# Reading a minibinder interface on a CheW-like protein

The starting design is a 91-residue minibinder with four strands and two helices, set against a bacterial CheW-like domain-containing protein. All structures and outcomes here are computed predictions, and none comes from an experiment.

Target: MVEKKQDIDEIRRVLEDMRQEYWESLEEVEGAAEESREFLIFRLGKERFGIAAEAVREVVRMPARLVPVPRVAAHIRGVFNLRGQILAVTDLGCLLGLSASAIGSTVRLVVVEAAGLNTALLAEKVEGLRRIASADIEPLTAGLGDFPREDAEGQVVETSGLVVLLNLERIFTHPDFVVNEKID

Starting design: GRIRASLDEYRNRNGRLVYTLRFQAEPPPGEDEDEEAEANRPAVQVVVEDYGSGDWTVRVRRFLADDDEEARRELDEAARRVIERLAALRQ

This is the structural model for those sequences.
């Protein structure tokens, strides 16, 4: 094979060329490569959570209604069609031992892929993506009610409050977690 | 509508280089900006992760892309053009 280092330089060049065809974002951060993690931050009630951006495929508005699925776990709020794919809606608040999430105008569905599973997580409000230096991530100190510590990657303290960083890989491998639906 | 673009680069926790090219619809004229309002505008990201030795992956993240049909078309077109250019590098 030809030079592999050449491929990454060409990738960067293509991306920069494409960026230059558009207006530059005023909120973009261009930094030196440092060890950091990127998380999507969202709310369930008064609590703030983060999930690894690598798991996030899409954020969409809550559809007008979900199709009910009989005899499923309480954390499954229903299913919906996203451009031909049927996805279950998972209520993390219910799953984490919080109250069932309220439906309102700020509700979003966060489509994620982790542990070989696809589902849409119900978020009462999405705050956006945050890049967090790995050094700023602390061990989880106090639990959220019955929330297991091993289902979190840690926490980060922000000016606006604490954010619990969830470990979707562990949550989705729980024996009681069910999200798959087969359509024939 | 007007589409803004930005390019970000970082190393993930596996030490791999990640590029994120984000396309985002501009806010309506005269609307005050805050971080939450900006986070809720349609956007599409093309994410490239470098595994080394010429091995890399590309994926797309979409944020509220279906909320505005004109913005959706422009964002999807921008992402499509990037994907096609990157695919050409593999040939």
């Amino acid at each position: 094979m030809v030079e592999k280092k050449q491929d990454i330089d060409e990738i960067r060049r293509v991306l920069e060329d494409m960026r230059q065809e558009y207006w530059e974002s005023l909120e973009e951060v261009e930094g030196a490569a440092e060890e950091s993690r990127e998380f999507l931050i969202f709310r369930l009630g008064k609590e703030r959570f983060g999930i690894a951006a690598e798991a996030v495929r899409e954020v969409v508005r809550m559809p007008a209604r979900l199709v009910p699925v009989p005899r499923v776990a309480a954390h499954i709020r229903g299913v919906f069609n996203l451009r031909g794919q049927i996805l279950a809606v998972t209520d993390l608040g219910c799953l984490l031992g919080l109250s069932a999430s309220a439906i309102g105008s700020t509700v979003r569905l966060v489509v994620v892929e982790a542990a070989g599973l696809n589902t849409a997580l119900l978020a009462e409000k999405v705050e956006g993506l945050r890049r967090i230096a790995s050094a700023d991530i602390e061990p989880l100190t106090a639990g959220l009610g019955d929330f297991p510590r091993e289902d979190a990657e840690g926490q980060v303290v922000e000016t606006s409050g604490l954010v619990v960083l969830l470990n979707l890989e562990r949550i989705f491998t729980h024996p009681d977690f069910v999200v798959n639906e087969k359509i024939d | 509508g007007r589409i803004r673009a930005s390019l970000d680069e970082y190393r993930n926790r596996n030490g791999r280089l990640v590029y994120t090219l984000r396309f985002q619809a501009e806010p309506p004229p005269g609307e005050d900006e805050d971080e939450e309002a900006e986070a809720n505008r349609p956007a599409v990201q093309v994410v490239v992760e470098d595994y080394g030795s010429g091995d890399w992956t590309v994926r797309v993240r979409r944020f509220l892309a279906d909320d505005d049909e004109e913005a959706r078309r422009e964002l999807d077109e921008a992402a499509r053009r990037v994907i096609e250019r990157l695919a050409a590098l593999r040939q």

The binder's sheet and second helix lie against the target's N-terminal helix and the loop after it, from about I8 to L26. Binder strand 4 pairs with the target strand at R57 and V59, while binder helix 1 reaches target R108 and K125. Each round makes one substitution in the reference, the best design so far, which is initially the starting design.

## 1. N40Q

Binder N40, in helix 1, hydrogen-bonds to target R108. Would N40Q be expected to raise or lower binding?

Result: Lower it sharply, most likely. The variant cannot be placed on the target with confidence. Glutamine keeps the amide but adds a carbon, so the bond may depend on asparagine's shorter reach.

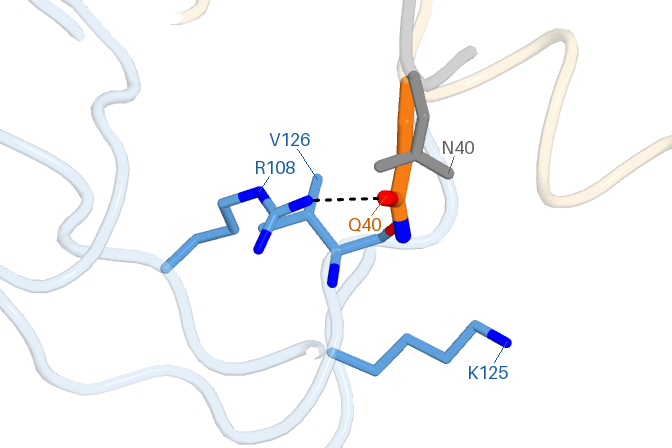
N40Q with target R108, K125 and V126; in close-ups the old side chain is gray, the new one orange and the target's residues blue. Dashes in these pictures mark polar contacts in a single prediction; the text counts only contacts that most of the models share.

## 2. A78I

Binder A78, in helix 2, rests against target Y22. After A78I, is the binder predicted to attach better?

Result: No, it is predicted to attach less well. Isoleucine still meets Y22, but binder L64 loses its packing against target V59. The space beside the ring may suit a small residue, with extra bulk nudging the binder aside.

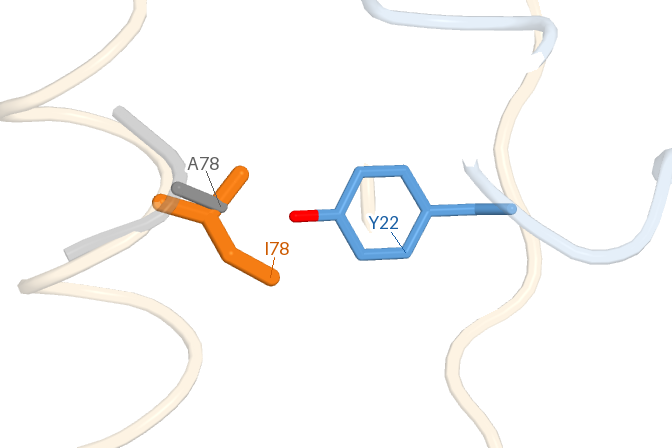
A78I with target Y22.

## 3. F23R

Binder F23, in strand 2, also lies against target Y22. Going by predicted binding, is F23R a substitution you would regret ordering?

Result: Probably; predicted binding gets far worse, and no reliable arrangement of the complex emerges. A flexible, charged side chain is presumably a poor replacement for a flat, nonpolar ring next to the tyrosine.

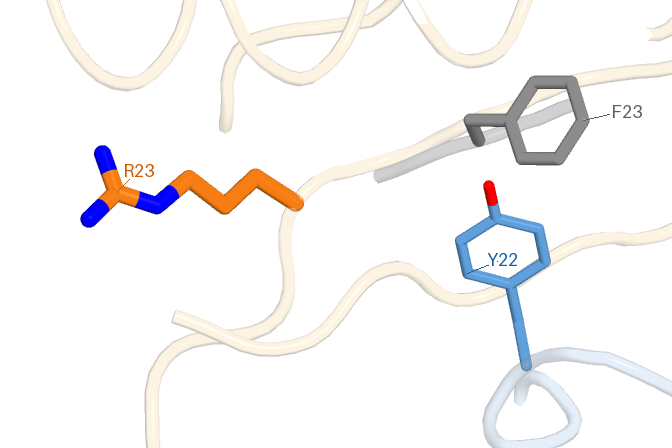
F23R, overlaid on the reference pose, with target Y22.

## 4. R59Q

Binder R59, in strand 4, leans on target E54. Does R59Q weaken or strengthen the modelled grip?

Result: It weakens the modelled grip. Glutamine only grazes target E54 and R57, and nearby binder R61, R62 and L64 each lose a packing contact. Arginine's length, and perhaps its charge beside a glutamate, may help seat this strand.

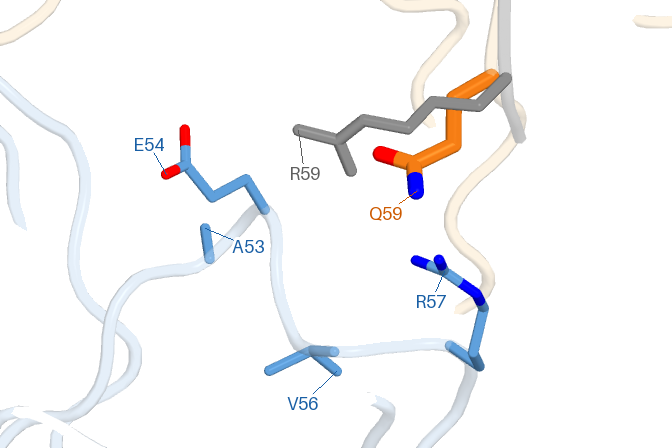
R59Q with target A53, E54, V56 and R57.

## 5. E38Q

Binder E38, in helix 1, touches target E27, bringing two negative charges together. Should E38Q raise or lower predicted binding?

Result: Lower it, most likely. Glutamine keeps no lasting contact with the target, and binder A5 loses touch with target Y22. Any relief from repulsion is apparently outweighed, perhaps by the lost packing.

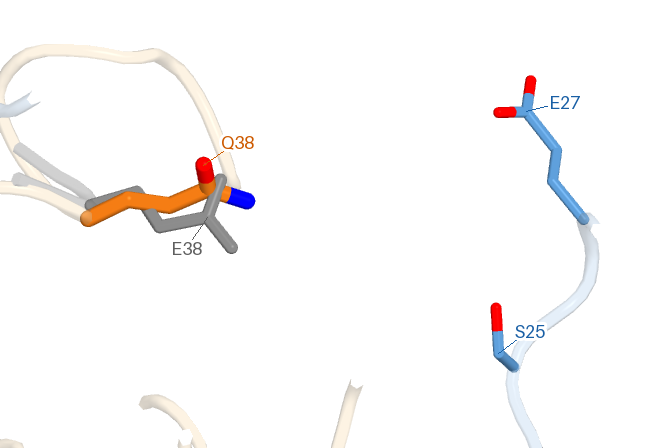
E38Q with target S25 and E27.

## 6. A5S

Binder A5, in strand 1, nestles against target R19 and Y22 and forms backbone hydrogen bonds with target W23 and S25. Does A5S improve attachment in the model?

Result: No, modelled attachment is poorer. Serine still touches R19 and bonds to its backbone, but the Y22 contact and both original hydrogen bonds disappear. The hydroxyl seems to gain one bond at the expense of the backbone pairing.

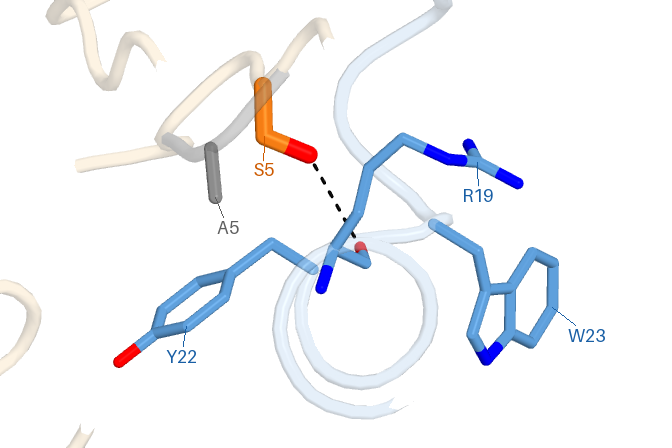
A5S with target R19, Y22 and W23.

## 7. R11Q

Binder R11, in strand 1, contacts target A33. Would the binding prediction make you regret ordering R11Q?

Result: Probably; predicted binding falls steeply, and the binder's position becomes uncertain. Arginine's reach or charge may matter along this acidic stretch of the target, though one contact with an alanine hardly explains so large a loss.

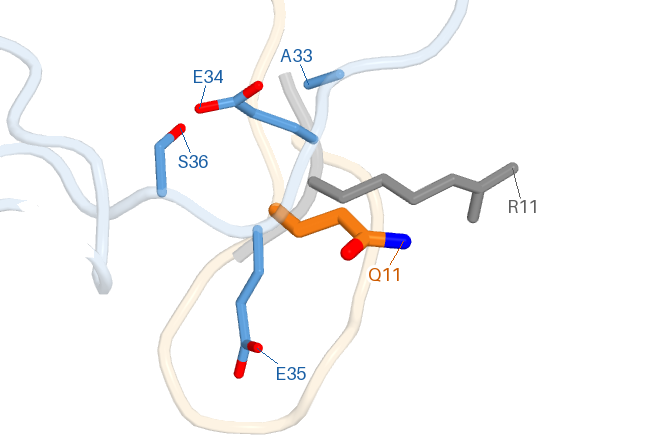
R11Q with target A33, E34, E35 and S36.

## 8. I3V

Binder I3, in strand 1, sits against target Y22. Is I3V expected to loosen or tighten the binder's hold?

Result: It is expected to loosen it greatly, leaving no dependable pose. Valine is just one carbon smaller, which suggests that packing around Y22 needs isoleucine's full length.

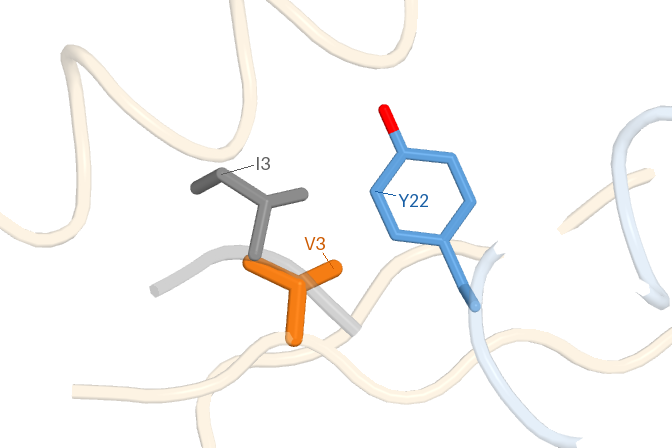
I3V with target Y22.

## 9. Q45E

Binder Q45, in strand 3, only brushes target L129. Would Q45E be expected to raise or lower binding?

Result: Lower it, most likely. Glutamate brushes L129 just as lightly, while the salt bridge from binder D66 to target R83 is lost. A charge may be unwelcome beside the leucine, but the local contacts do not settle the cause.

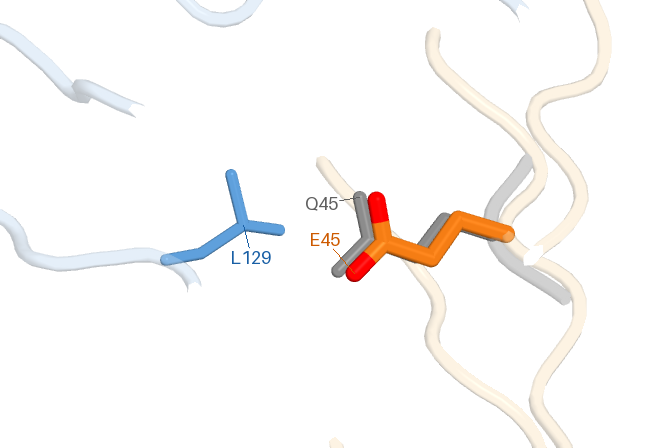
Q45E with target L129.

## 10. A39E

Binder A39, in helix 1, makes slight contact with target E127 and G128. After A39E, is the binder predicted to attach better?

Result: No, it is predicted to attach much less well, with no trustworthy placement. Glutamate plausibly crowds a narrow gap and brings its negative charge close to that of E127.

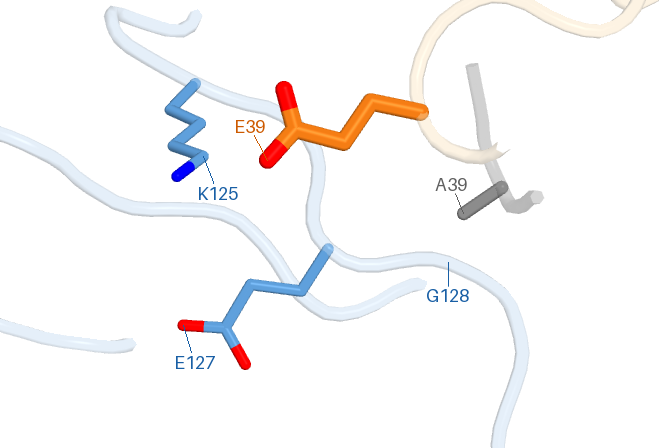
A39E, overlaid on the reference pose, with target K125, E127 and G128.

## 11. E35P

Binder E35 lies in a loop and has no persistent target contact. As far as predicted binding goes, would you regret ordering E35P?

Result: Not really; predicted binding is about the same, and the substitution is not kept. Proline also stays clear of the target, so this loop position probably contributes little directly.

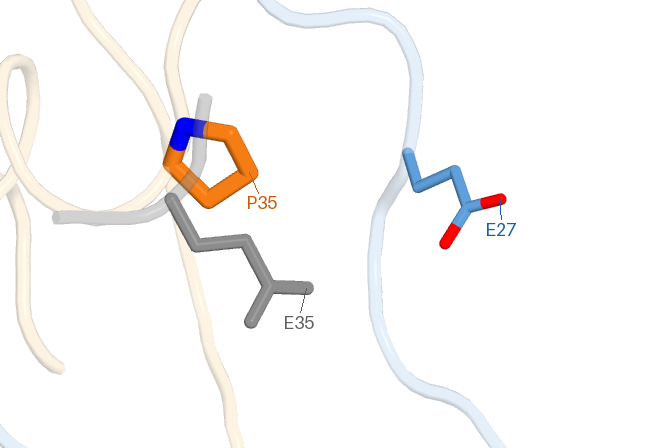
E35P with target E27.

## 12. S6E

Binder S6, in strand 1, lightly touches target R19 and S25. Does S6E weaken or strengthen the modelled grip?

Result: It weakens the modelled grip severely, and the complex has no convincing pose. Although glutamate could in principle pair with R19, its size or charge may disturb the backbone pairing next door at binder A5.

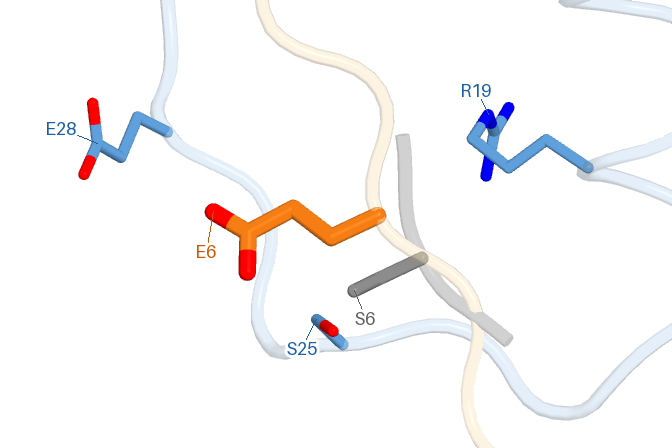
S6E with target R19, S25 and E28.

## 13. R81K

Binder R81, in helix 2, lies along target M18, forms a salt bridge with target E21 and hydrogen-bonds to target Y22. Should R81K raise or lower predicted binding?

Result: Lower it, most likely. Lysine merely skims M18 and Y22, and both polar links vanish, as does the bridge from binder D66 to target R83. Arginine's broad guanidinium group can apparently serve two partners in a way that lysine's amine cannot.

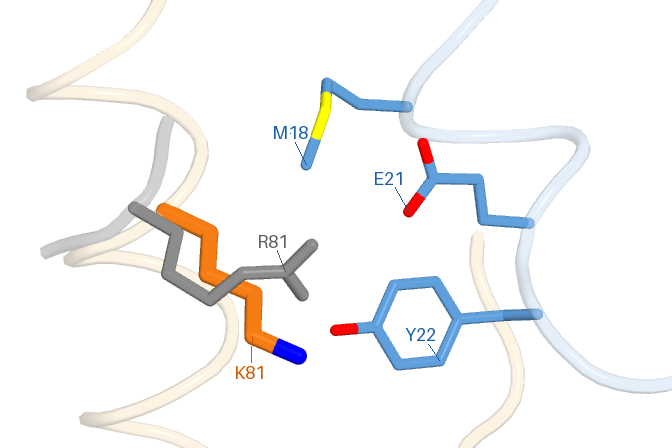
R81K with target M18, E21 and Y22.

## 14. F23I

Binder F23 presents its ring to target Y22. Does F23I improve attachment in the model?

Result: No, modelled attachment is far poorer, and the binder's placement is unresolved. With both arginine and isoleucine faring badly, nonpolar character alone seems insufficient here. The ring's size and shape probably matter.

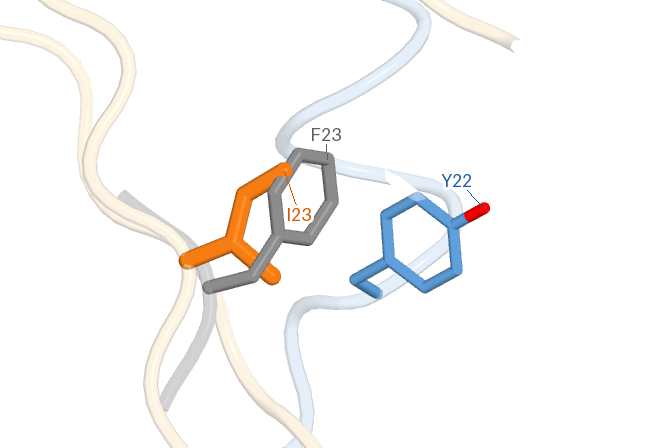
F23I with target Y22.

## 15. R22Q

Binder R22, in strand 2, has no consistent contact with the target. Would the binding prediction make you regret ordering R22Q?

Result: Probably; predicted binding gets much worse, with no well-defined complex. Interface contacts do not explain this. The arginine might support the binder's own fold or charge balance.

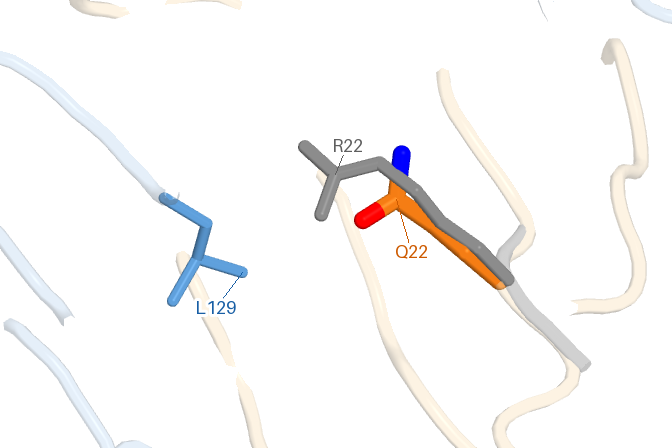
R22Q with target L129.

## 16. D50V

Binder D50, in strand 3, lies against target I8. Is D50V expected to loosen or tighten the binder's hold?

Result: It is expected to tighten it, and this variant becomes the reference. Valine keeps the I8 contact, binder Y19 shifts from target I8 to I11, and binder L64 gains contact with target R61, while binder R59 loses its packing against target E54. The likely benefit is that a nonpolar, strand-favoring residue replaces a charge against a hydrophobic patch.

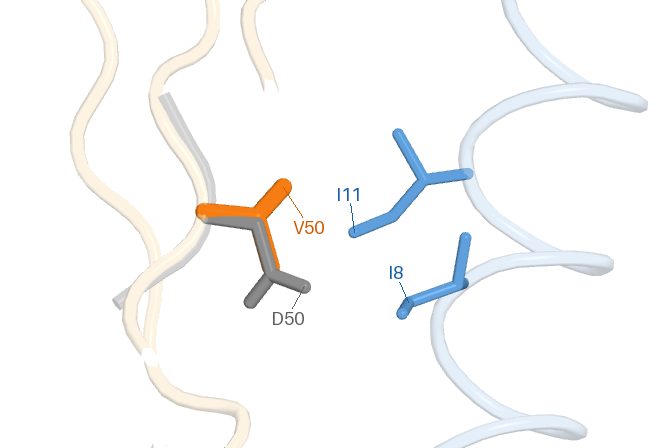
D50V with target I8 and I11.

## 17. R11K

In the reference, which now carries D50V, binder R11 forms a backbone hydrogen bond with target S36. Would R11K be expected to raise or lower binding?

Result: Lower it sharply, most likely. Lysine holds no stable target contact, and binder L64 loses touch with target R61. Since glutamine also fares badly, and lysine preserves the charge, arginine's particular shape may be what keeps this backbone in place.

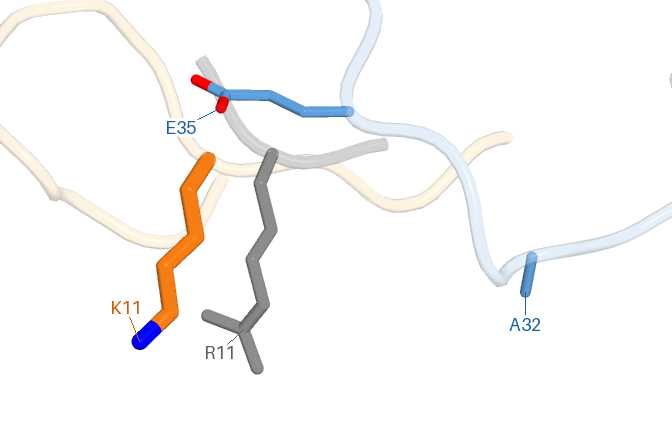
R11K with target A32 and E35.

## 18. Y19F

Binder Y19, in strand 2, rests on target I11, R12 and L15 and hydrogen-bonds to R12. After Y19F, is the binder predicted to attach better?

Result: Yes, it is predicted to attach better, and Y19F joins D50V in the reference. Phenylalanine keeps all three packing contacts but gives up the hydrogen bond, and binder R61 loses its bond to the target A53 backbone. The ring appears to do the useful work, while the hydroxyl may be costly to bury on this largely nonpolar surface.

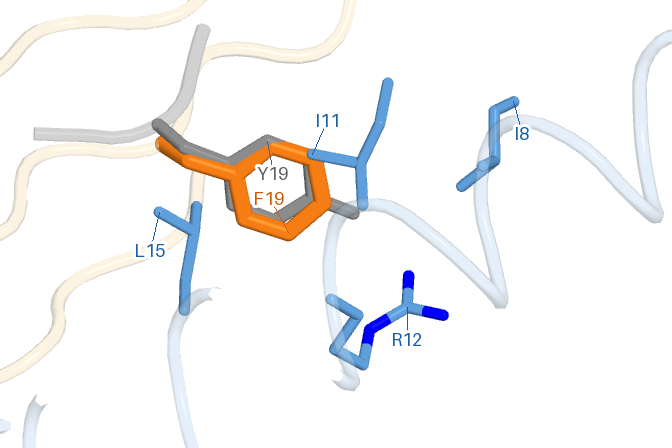
Y19F with target I8, I11, R12 and L15.

## What this target wants from a binder

The best design overall carries D50V and Y19F. Its interface is modelled with confidence, and its predicted binding is far better than that of the starting design.

Final design: GRIRASLDEYRNRNGRLVFTLRFQAEPPPGEDEDEEAEANRPAVQVVVEVYGSGDWTVRVRRFLADDDEEARRELDEAARRVIERLAALRQ

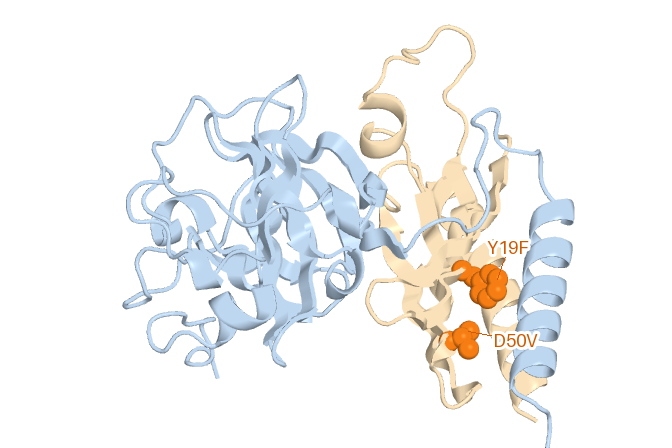
The whole final complex, with the target pale blue, the binder pale orange and the side chains that differ from the start as orange spheres.

The predictions favor nonpolar side chains against target I8, I11 and L15: valine at binder position 50 and phenylalanine at 19, alongside binder L21, V48, W56, L86 and L89. Around target Y22 they favor a precise fit, with binder I3, aromatic F23 and small alanines at 5 and 78.

Among the binder's polar residues, the predictions favor arginine at 11, 22, 59 and 81, asparagine at 40 for target R108, and glutamate at 38 despite its like-charged neighbor. Binder R62 and L64 supply backbone pairing with target R57 and V59, though neither is tested by substitution.

The predictions argue against glutamate at binder positions 6, 39 and 45, lysine in place of arginine at 11 or 81, and size changes around target Y22. Even a residue with little or no target contact can matter to predicted binding.